Nanobody mutations against Tsukamurella Tpau_2998

A leucine ends the target sequence, taken from the Tsukamurella protein Tpau_2998, and the starting nanobody gathers hydrophobic side chains around it while covering the neighboring strands. All structures and effects described here come from computation, not from experiment.

Target sequence: MQPVESSAIEAAGYDPAEQILALRFTGGATYLYYEVPPEVFDDLLAAESTGRFVNGIVKPRFRAVAL

Starting binder: EVQLVESGGGLVQPGGSLRLSCAASGRTFGIVVMAWFRQAPGQEREFVAGILVNVGRELYADSVRGRFTNSRDNSKNTLYLQMNSLRAEDTAVYYCAALFLRRDSSTGEIFIVFYWGQGTLVTVSS

Predicted structure:
């Protein structure tokens, strides 16, 4: 069994009006990230590695709620 | 296709209580989270409380923990927020939200969709 802390992202959603990014990880964990500019979501979708982008750019920069 | 309708907002004194309701109707299959957010003037909309639908796990922002209680009536698709010990800083428009998993039929990709209600105003003032 592989560690889940570097798990693939199963689904993403973005509300541009509220600037909330939702990420659902393999295993069912879902996080909301606040004040995420649309450019960051565009970059996430274009990233060569979604997991590395999230760990390197999203998690350090944006306030989050674990659901 | 999904409609969320909030009710129960109003004017209340500090220390008072209010109970908010959110009725979900339409195609409600696939909801993974039901939640309350709030937005004060000039501020971002912020998470208040939520329920993971599949397991019933309750989640709360630190600022409301111990004062607000989520609950859900599965038979009526209704989310409730009991707000006790209200403070002036709780003044905001409160929004019900539902987060869905949707599959794109053409690509098979799974994505998250947000649905929001219209909001209900809570004013905590002397």
């Amino acid at each position: 069994m592989q560690p889940v802390e570097s798990s693939a992202i199963e689904a993403a959603g973005y509300d541009p009006a509220e600037q909330i990014l939702a990420l659902r990880f393999t295993g069912g964990a879902t996080y909301l990230y606040y004040e995420v500019p649309p450019e960051v979501f565009d970059d996430l979708l274009a990233a060569e590695s979604t997991g590395r982008f999230v760990n390197g750019i999203v998690k350090p920069r944006f306030r989050a709620v674990a659901l | 296709e999904v409609q969320l309708v909030e009710s129960g907002g109003g004017l209340v004194q500090p220390g008072g209580s209010l109970r908010l309701s959110c009725a979900a109707s339409g195609r409600t299959f696939g909801i993974v989270v039901m939640a309350w957010f709030r937005q004060a003037p000039g501020q971002e909309r912020e998470f208040v409380a939520g329920i993971l639908v599949n397991v019933g796990r309750e989640l709360y922002a630190d600022s409301v923990r111990g004062r607000f209680t989520n609950s859900r009536d599965n038979s009526k698709n209704t989310l409730y927020l009991q707000m006790n010990s209200l403070r002036a800083e709780d003044t905001a428009v409160y929004y019900c939200a539902a987060l869905f998993l949707r599959r794109d039929s053409s690509t098979g990709e799974i994505f998250i969709v947000f649905y929001w209600g219209q909001g209900t105003l809570v004013t905590v003032s002397s």

Each step mutates the parent sequence, meaning the best binder so far.

Step 1 pairs L101P and I110F in CDR3, where Leu101 rests on target Arg24 and Ile110 on target Ala11. The pair greatly hurts predicted binding and is dropped. No reliable pose emerges; proline may distort the loop, but neither mutation is tested alone.

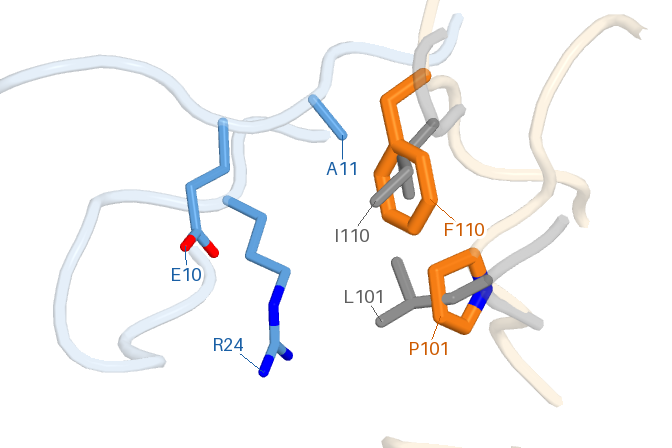
L101P and I110F near target Glu10, Ala11 and Arg24, with old side chains gray, new ones orange and target residues blue. Dashes in these pictures mark polar contacts in a single prediction; some don't hold up in repeat predictions, and the text doesn't count them.

Step 2, N54E, changes a CDR2 asparagine with no lasting target contact. Our calculations indicate that it favors complex formation, and it joins the parent sequence. Glu54 forms a salt bridge with target Arg24, so the gain probably comes from pairing opposite charges.

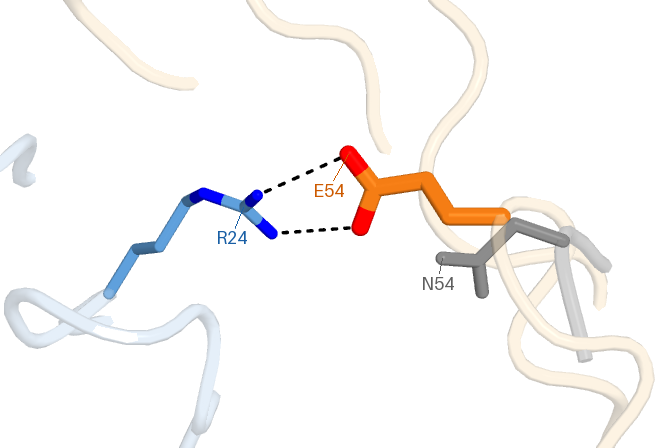
N54E beside target Arg24.

Step 3, E54D, shortens the side chain bridging to target Arg24. The modelled interface is plausibly as stable as before, and Glu54 stays. Aspartate makes the same bridge, suggesting that charge matters more here than length.

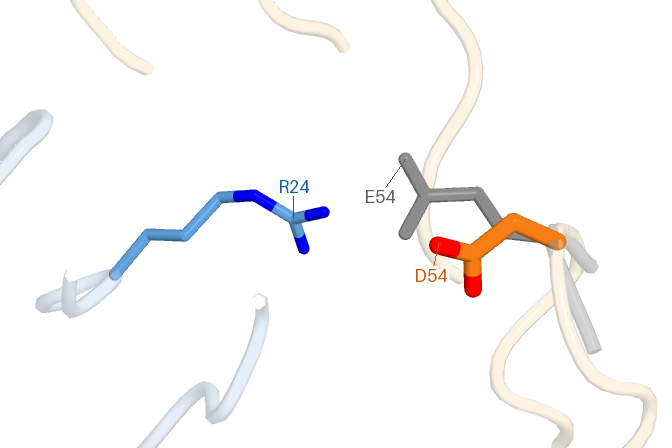
E54D beside target Arg24.

Step 4 combines L52N in CDR2 with F114I in CDR3. Leu52 touches target Leu67, while Phe114 covers target Gly13, Tyr14, Asp15, Ile20, Ala22 and Leu32. The pair helps predicted binding, and both are kept. Asn52 still touches target Leu67 and hydrogen-bonds to its backbone and that of Gly28, whereas Ile114 only grazes the target. Binder Val33 and Leu99 gain contact with target Thr30 and Leu32, respectively. The new bonds may outweigh the lost aromatic packing, though the effects are not separated.

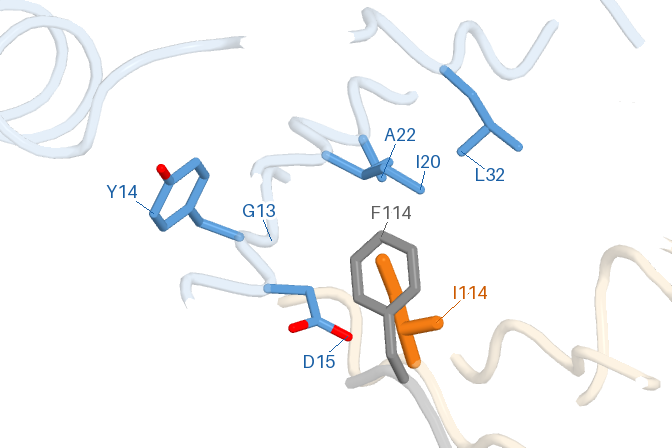
F114I among target Gly13, Tyr14, Asp15, Ile20, Ala22 and Leu32.

Step 5, V55I, enlarges a CDR2 valine that has no consistent partner. Our calculations indicate that it favors complex formation, and it is carried forward. Ile55 lies against target Gly28, where the extra carbon probably reaches backbone left exposed by glycine's lack of a side chain.

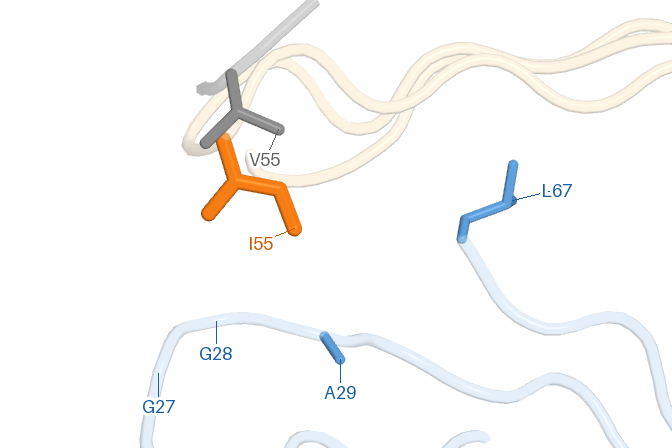
V55I near target Gly27, Gly28, Ala29 and Leu67.

Step 6, L99H, replaces a CDR3 leucine that brushes target Ala22, Thr30 and Leu32. The modelled interface is plausibly far less stable, so Leu99 stays. The binder cannot be placed with confidence; a polar ring may be poorly suited to this largely nonpolar patch.

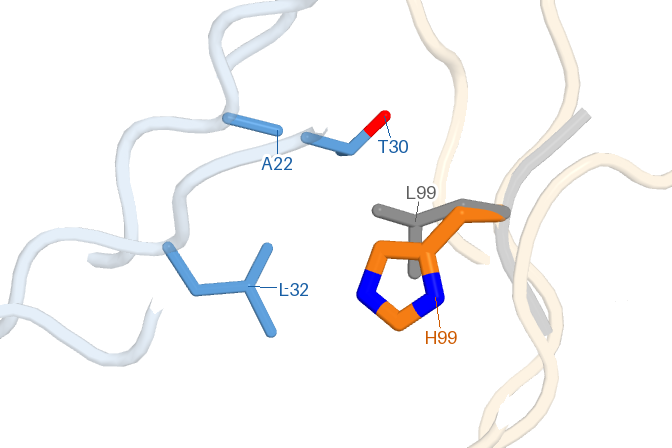
L99H, laid onto the earlier design's pose, near target Ala22, Thr30 and Leu32.

Step 7 tries L99M at the same lightly engaged leucine. It neither helps nor hurts predicted binding and is not kept. Met99 meets target Leu32 as binder Phe37 leaves it, and binder Phe47 gains packing against target Tyr34. A flexible, nonpolar replacement seems tolerable.

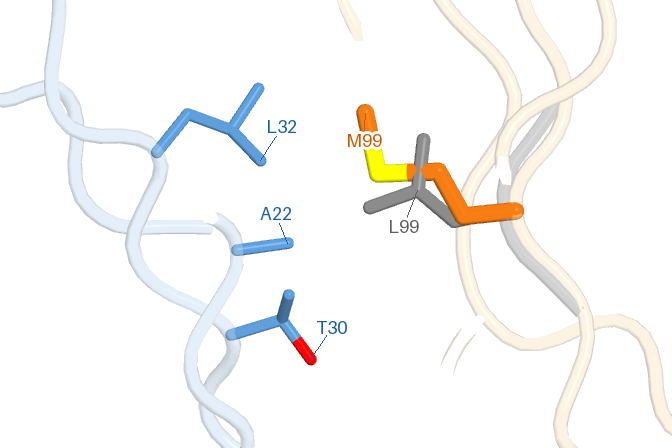
L99M near target Ala22, Thr30 and Leu32.

Step 8, I110M, alters a CDR3 isoleucine skimming target Glu10, Ala11 and Ala12. Our calculations indicate that it is neutral toward complex formation, and Ile110 remains. Methionine skims the same residues, apparently adding nothing.

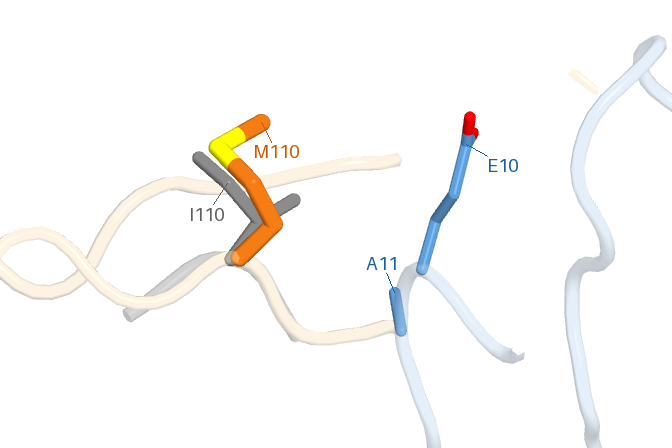
I110M near target Glu10 and Ala11.

Step 9 combines N52A and R57E in CDR2. Both old residues touch target Leu67; Asn52 bonds to the target backbone at Gly28 and Leu67, and Arg57 at Ala66. The modelled interface is plausibly far less stable, and both are discarded. The pose shifts, with Glu57 keeping the backbone bond and meeting target Val65, while Ala52 makes only faint contact. Losing the amide's hydrogen bonds may contribute, as may the charge reversal.

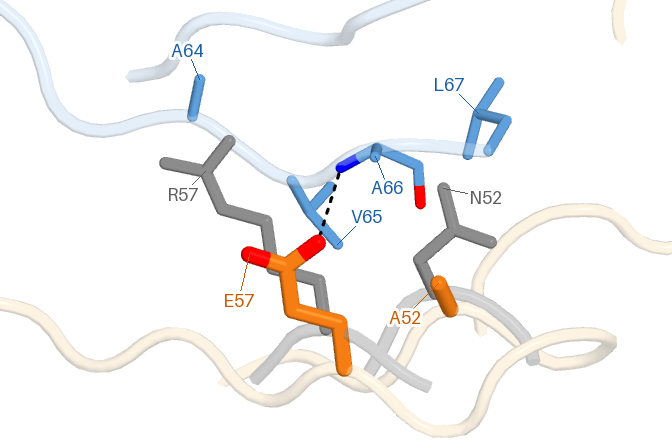
N52A and R57E near target Ala64, Val65, Ala66 and Leu67, with the old binder laid onto the new pose.

Step 10, V33W, changes a CDR1 valine lying against target Thr30 and Leu67. It hurts predicted binding and is dropped. Trp33 retains only target Leu67, and binder Asn52 loses its backbone bonds, suggesting that the large ring crowds this corner.

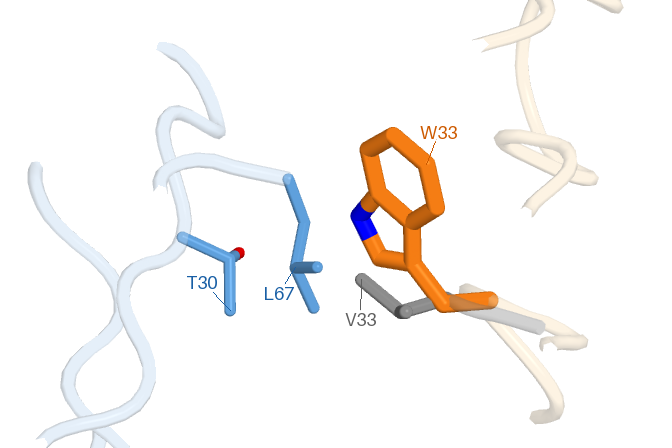
V33W beside target Thr30 and Leu67.

Step 11 pairs N52L with L101V, replacing the asparagine bonded to the target backbone and the leucine on target Arg24. Our calculations indicate that this strongly disfavors complex formation, and neither is kept. Leu52 touches target Leu67 without hydrogen bonds. Val101 still meets target Arg24, but binder Glu54 loses its salt bridge. These polar losses probably account for the decline.

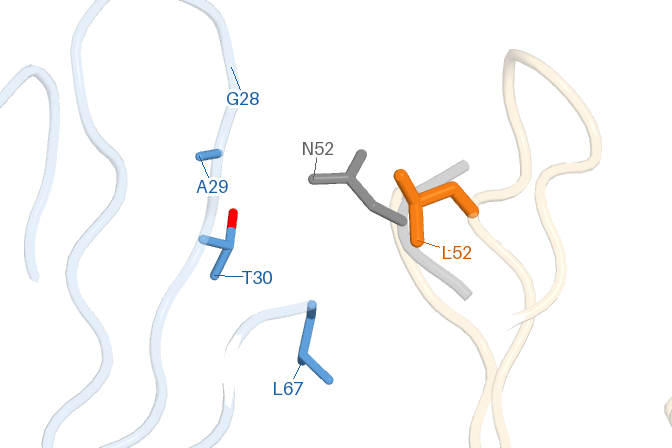
N52L near target Gly28, Ala29, Thr30 and Leu67.

Step 12, I112F, changes a CDR3 isoleucine that contacts target Ala11, Ala12, Ala22 and Leu23 and bonds backbone to backbone with Ala12. The modelled interface is plausibly much less stable, so Ile112 stays. Phe112 keeps those contacts and reaches target Arg24 and Thr30, but binder Val33 loses target Thr30, and binder Asn52 its bond to target Gly28. The ring seems to gain contacts at other residues' expense.

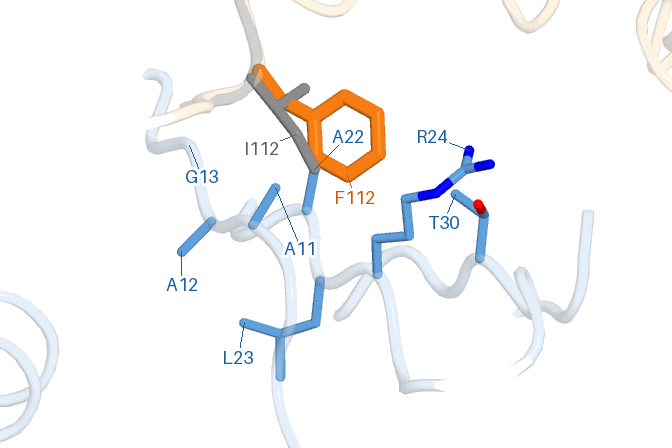
I112F among target Ala11, Ala12, Ala22, Leu23, Arg24 and Thr30.

Step 13 combines N52H and L101W, again replacing the partners of target Gly28, Leu67 and Arg24. The pair greatly hurts predicted binding and is dropped. His52 bonds to the target backbone at Leu67 but not Gly28, while Trp101 lies on target Arg24 and the bridge from binder Glu54 disappears. As in step 11, replacing Leu101 may disturb that bridge, though its share is not isolated.

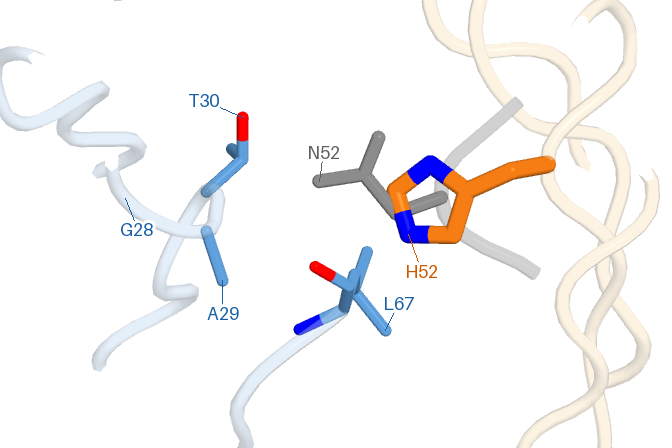
N52H near target Gly28, Ala29, Thr30 and Leu67.

Step 14 makes E109R and I114F in CDR3. Glu109 has no regular target contact, and Ile114 grazes target Asp15, Ile20 and Ala22. Our calculations indicate that the pair favors complex formation, and both enter the parent sequence. The restored Phe114 covers target Tyr14, Asp15, Ile20 and Ala22, while Arg109 finds no steady partner. Fuller packing is the likelier explanation, but a charge effect cannot be excluded.

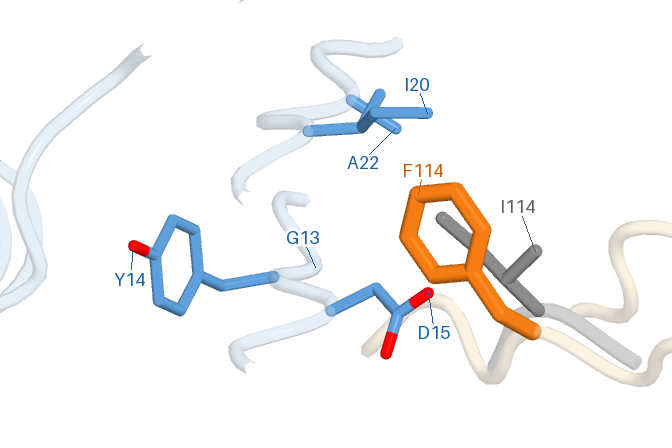
I114F among target Gly13, Tyr14, Asp15, Ile20 and Ala22.

Step 15 pairs R57Y in CDR2 with F111Y in CDR3. Arg57 leans on target Leu67, and Phe111 brushes target Ala11 and Ala12. The modelled interface is plausibly as stable as before, and neither is adopted. The tyrosines reproduce the old contacts, suggesting that position 57 need not be positive.

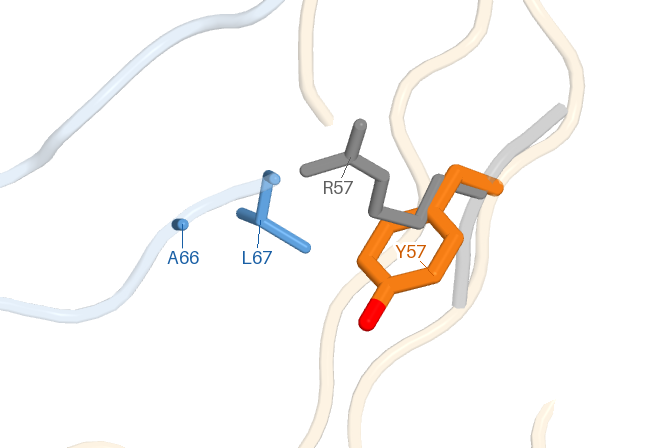
R57Y beside target Ala66 and Leu67.

Step 16 tests F111Y alone, on the ring brushing target Ala11 and Ala12. It neither helps nor hurts predicted binding, and Phe111 remains. Contact stays light, so the hydroxyl apparently finds nothing useful.

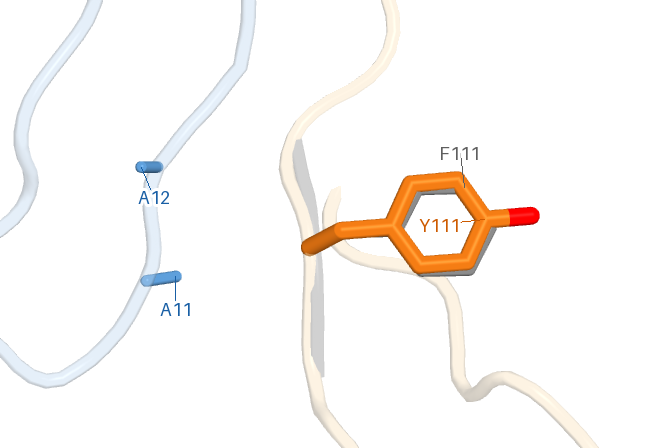
F111Y near target Ala11 and Ala12.

Step 17 makes N52L and E54N, reverting the residues that bond to the target backbone and bridge to target Arg24. Our calculations indicate that this strongly disfavors complex formation, and the parent sequence stands. Neither replacement holds a target contact, consistent with those polar links together anchoring CDR2.

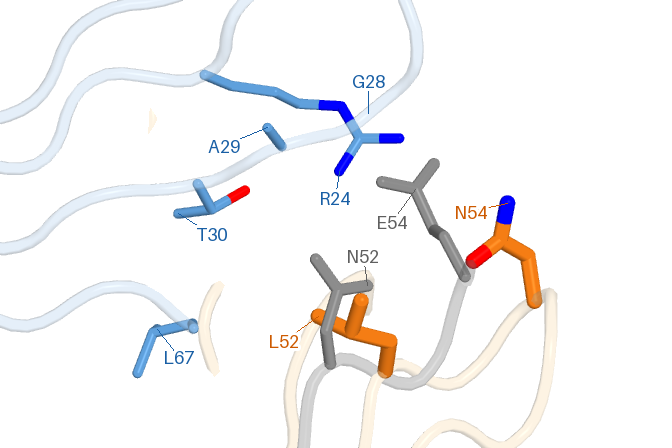
N52L and E54N near target Arg24, Gly28, Ala29, Thr30 and Leu67.

Step 18, L59Y, changes a CDR2 leucine resting on target Val65. The modelled interface is plausibly far less stable, and Leu59 stays. Tyr59 sits on target Leu67 instead, binder Arg57 loses that contact, and binder Ile55 leaves target Gly28. The larger ring probably displaces its loop neighbors.

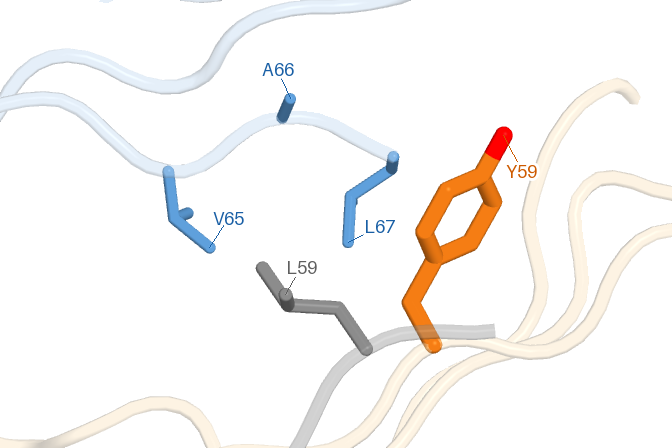
L59Y near target Val65, Ala66 and Leu67.

The best design overall comes from step 14, carries L52N, N54E, V55I and E109R, and is predicted to bind far better than the starting nanobody.

Final binder: EVQLVESGGGLVQPGGSLRLSCAASGRTFGIVVMAWFRQAPGQEREFVAGINVEIGRELYADSVRGRFTNSRDNSKNTLYLQMNSLRAEDTAVYYCAALFLRRDSSTGRIFIVFYWGQGTLVTVSS

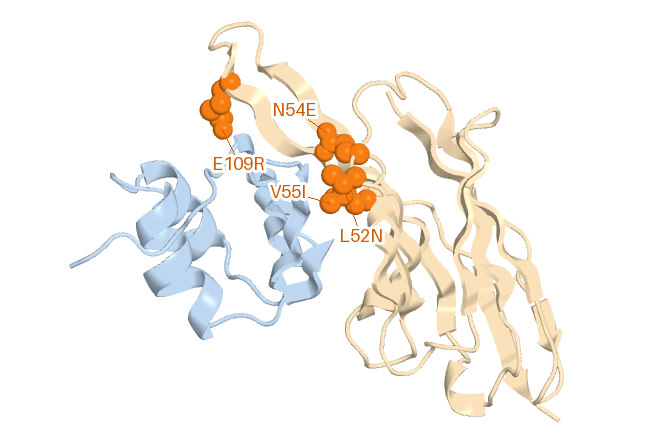
The final complex, with the target pale blue, the binder pale orange and side chains that differ from the start as orange spheres.

The predictions favor a binder that adds well-placed polar links to hydrophobic packing. In CDR2, they favor Asn52 for the target backbone at Gly28 and Leu67, either acidic residue at 54 for target Arg24, and Ile55 against target Gly28. In CDR3, the preferred design has a nonpolar residue at 99, Leu101 on target Arg24, Ile112 along target Ala12, and Phe114 over target Tyr14, Asp15, Ile20 and Ala22. The framework, never varied here, adds a salt bridge from Arg45 to target Glu18, a hydrogen bond from Trp116 to target Asp15, and packing from Phe37 and Phe47.

Binder positions 57, 110 and 111 appear to allow some substitution. The predictions argue against large aromatic rings at 33, 59 and 112, histidine at 99, and replacing Asn52 or Leu101, although those last replacements are tested only in pairs. Extra bulk is expected to be a poor trade wherever it loosens CDR2's hold on the target.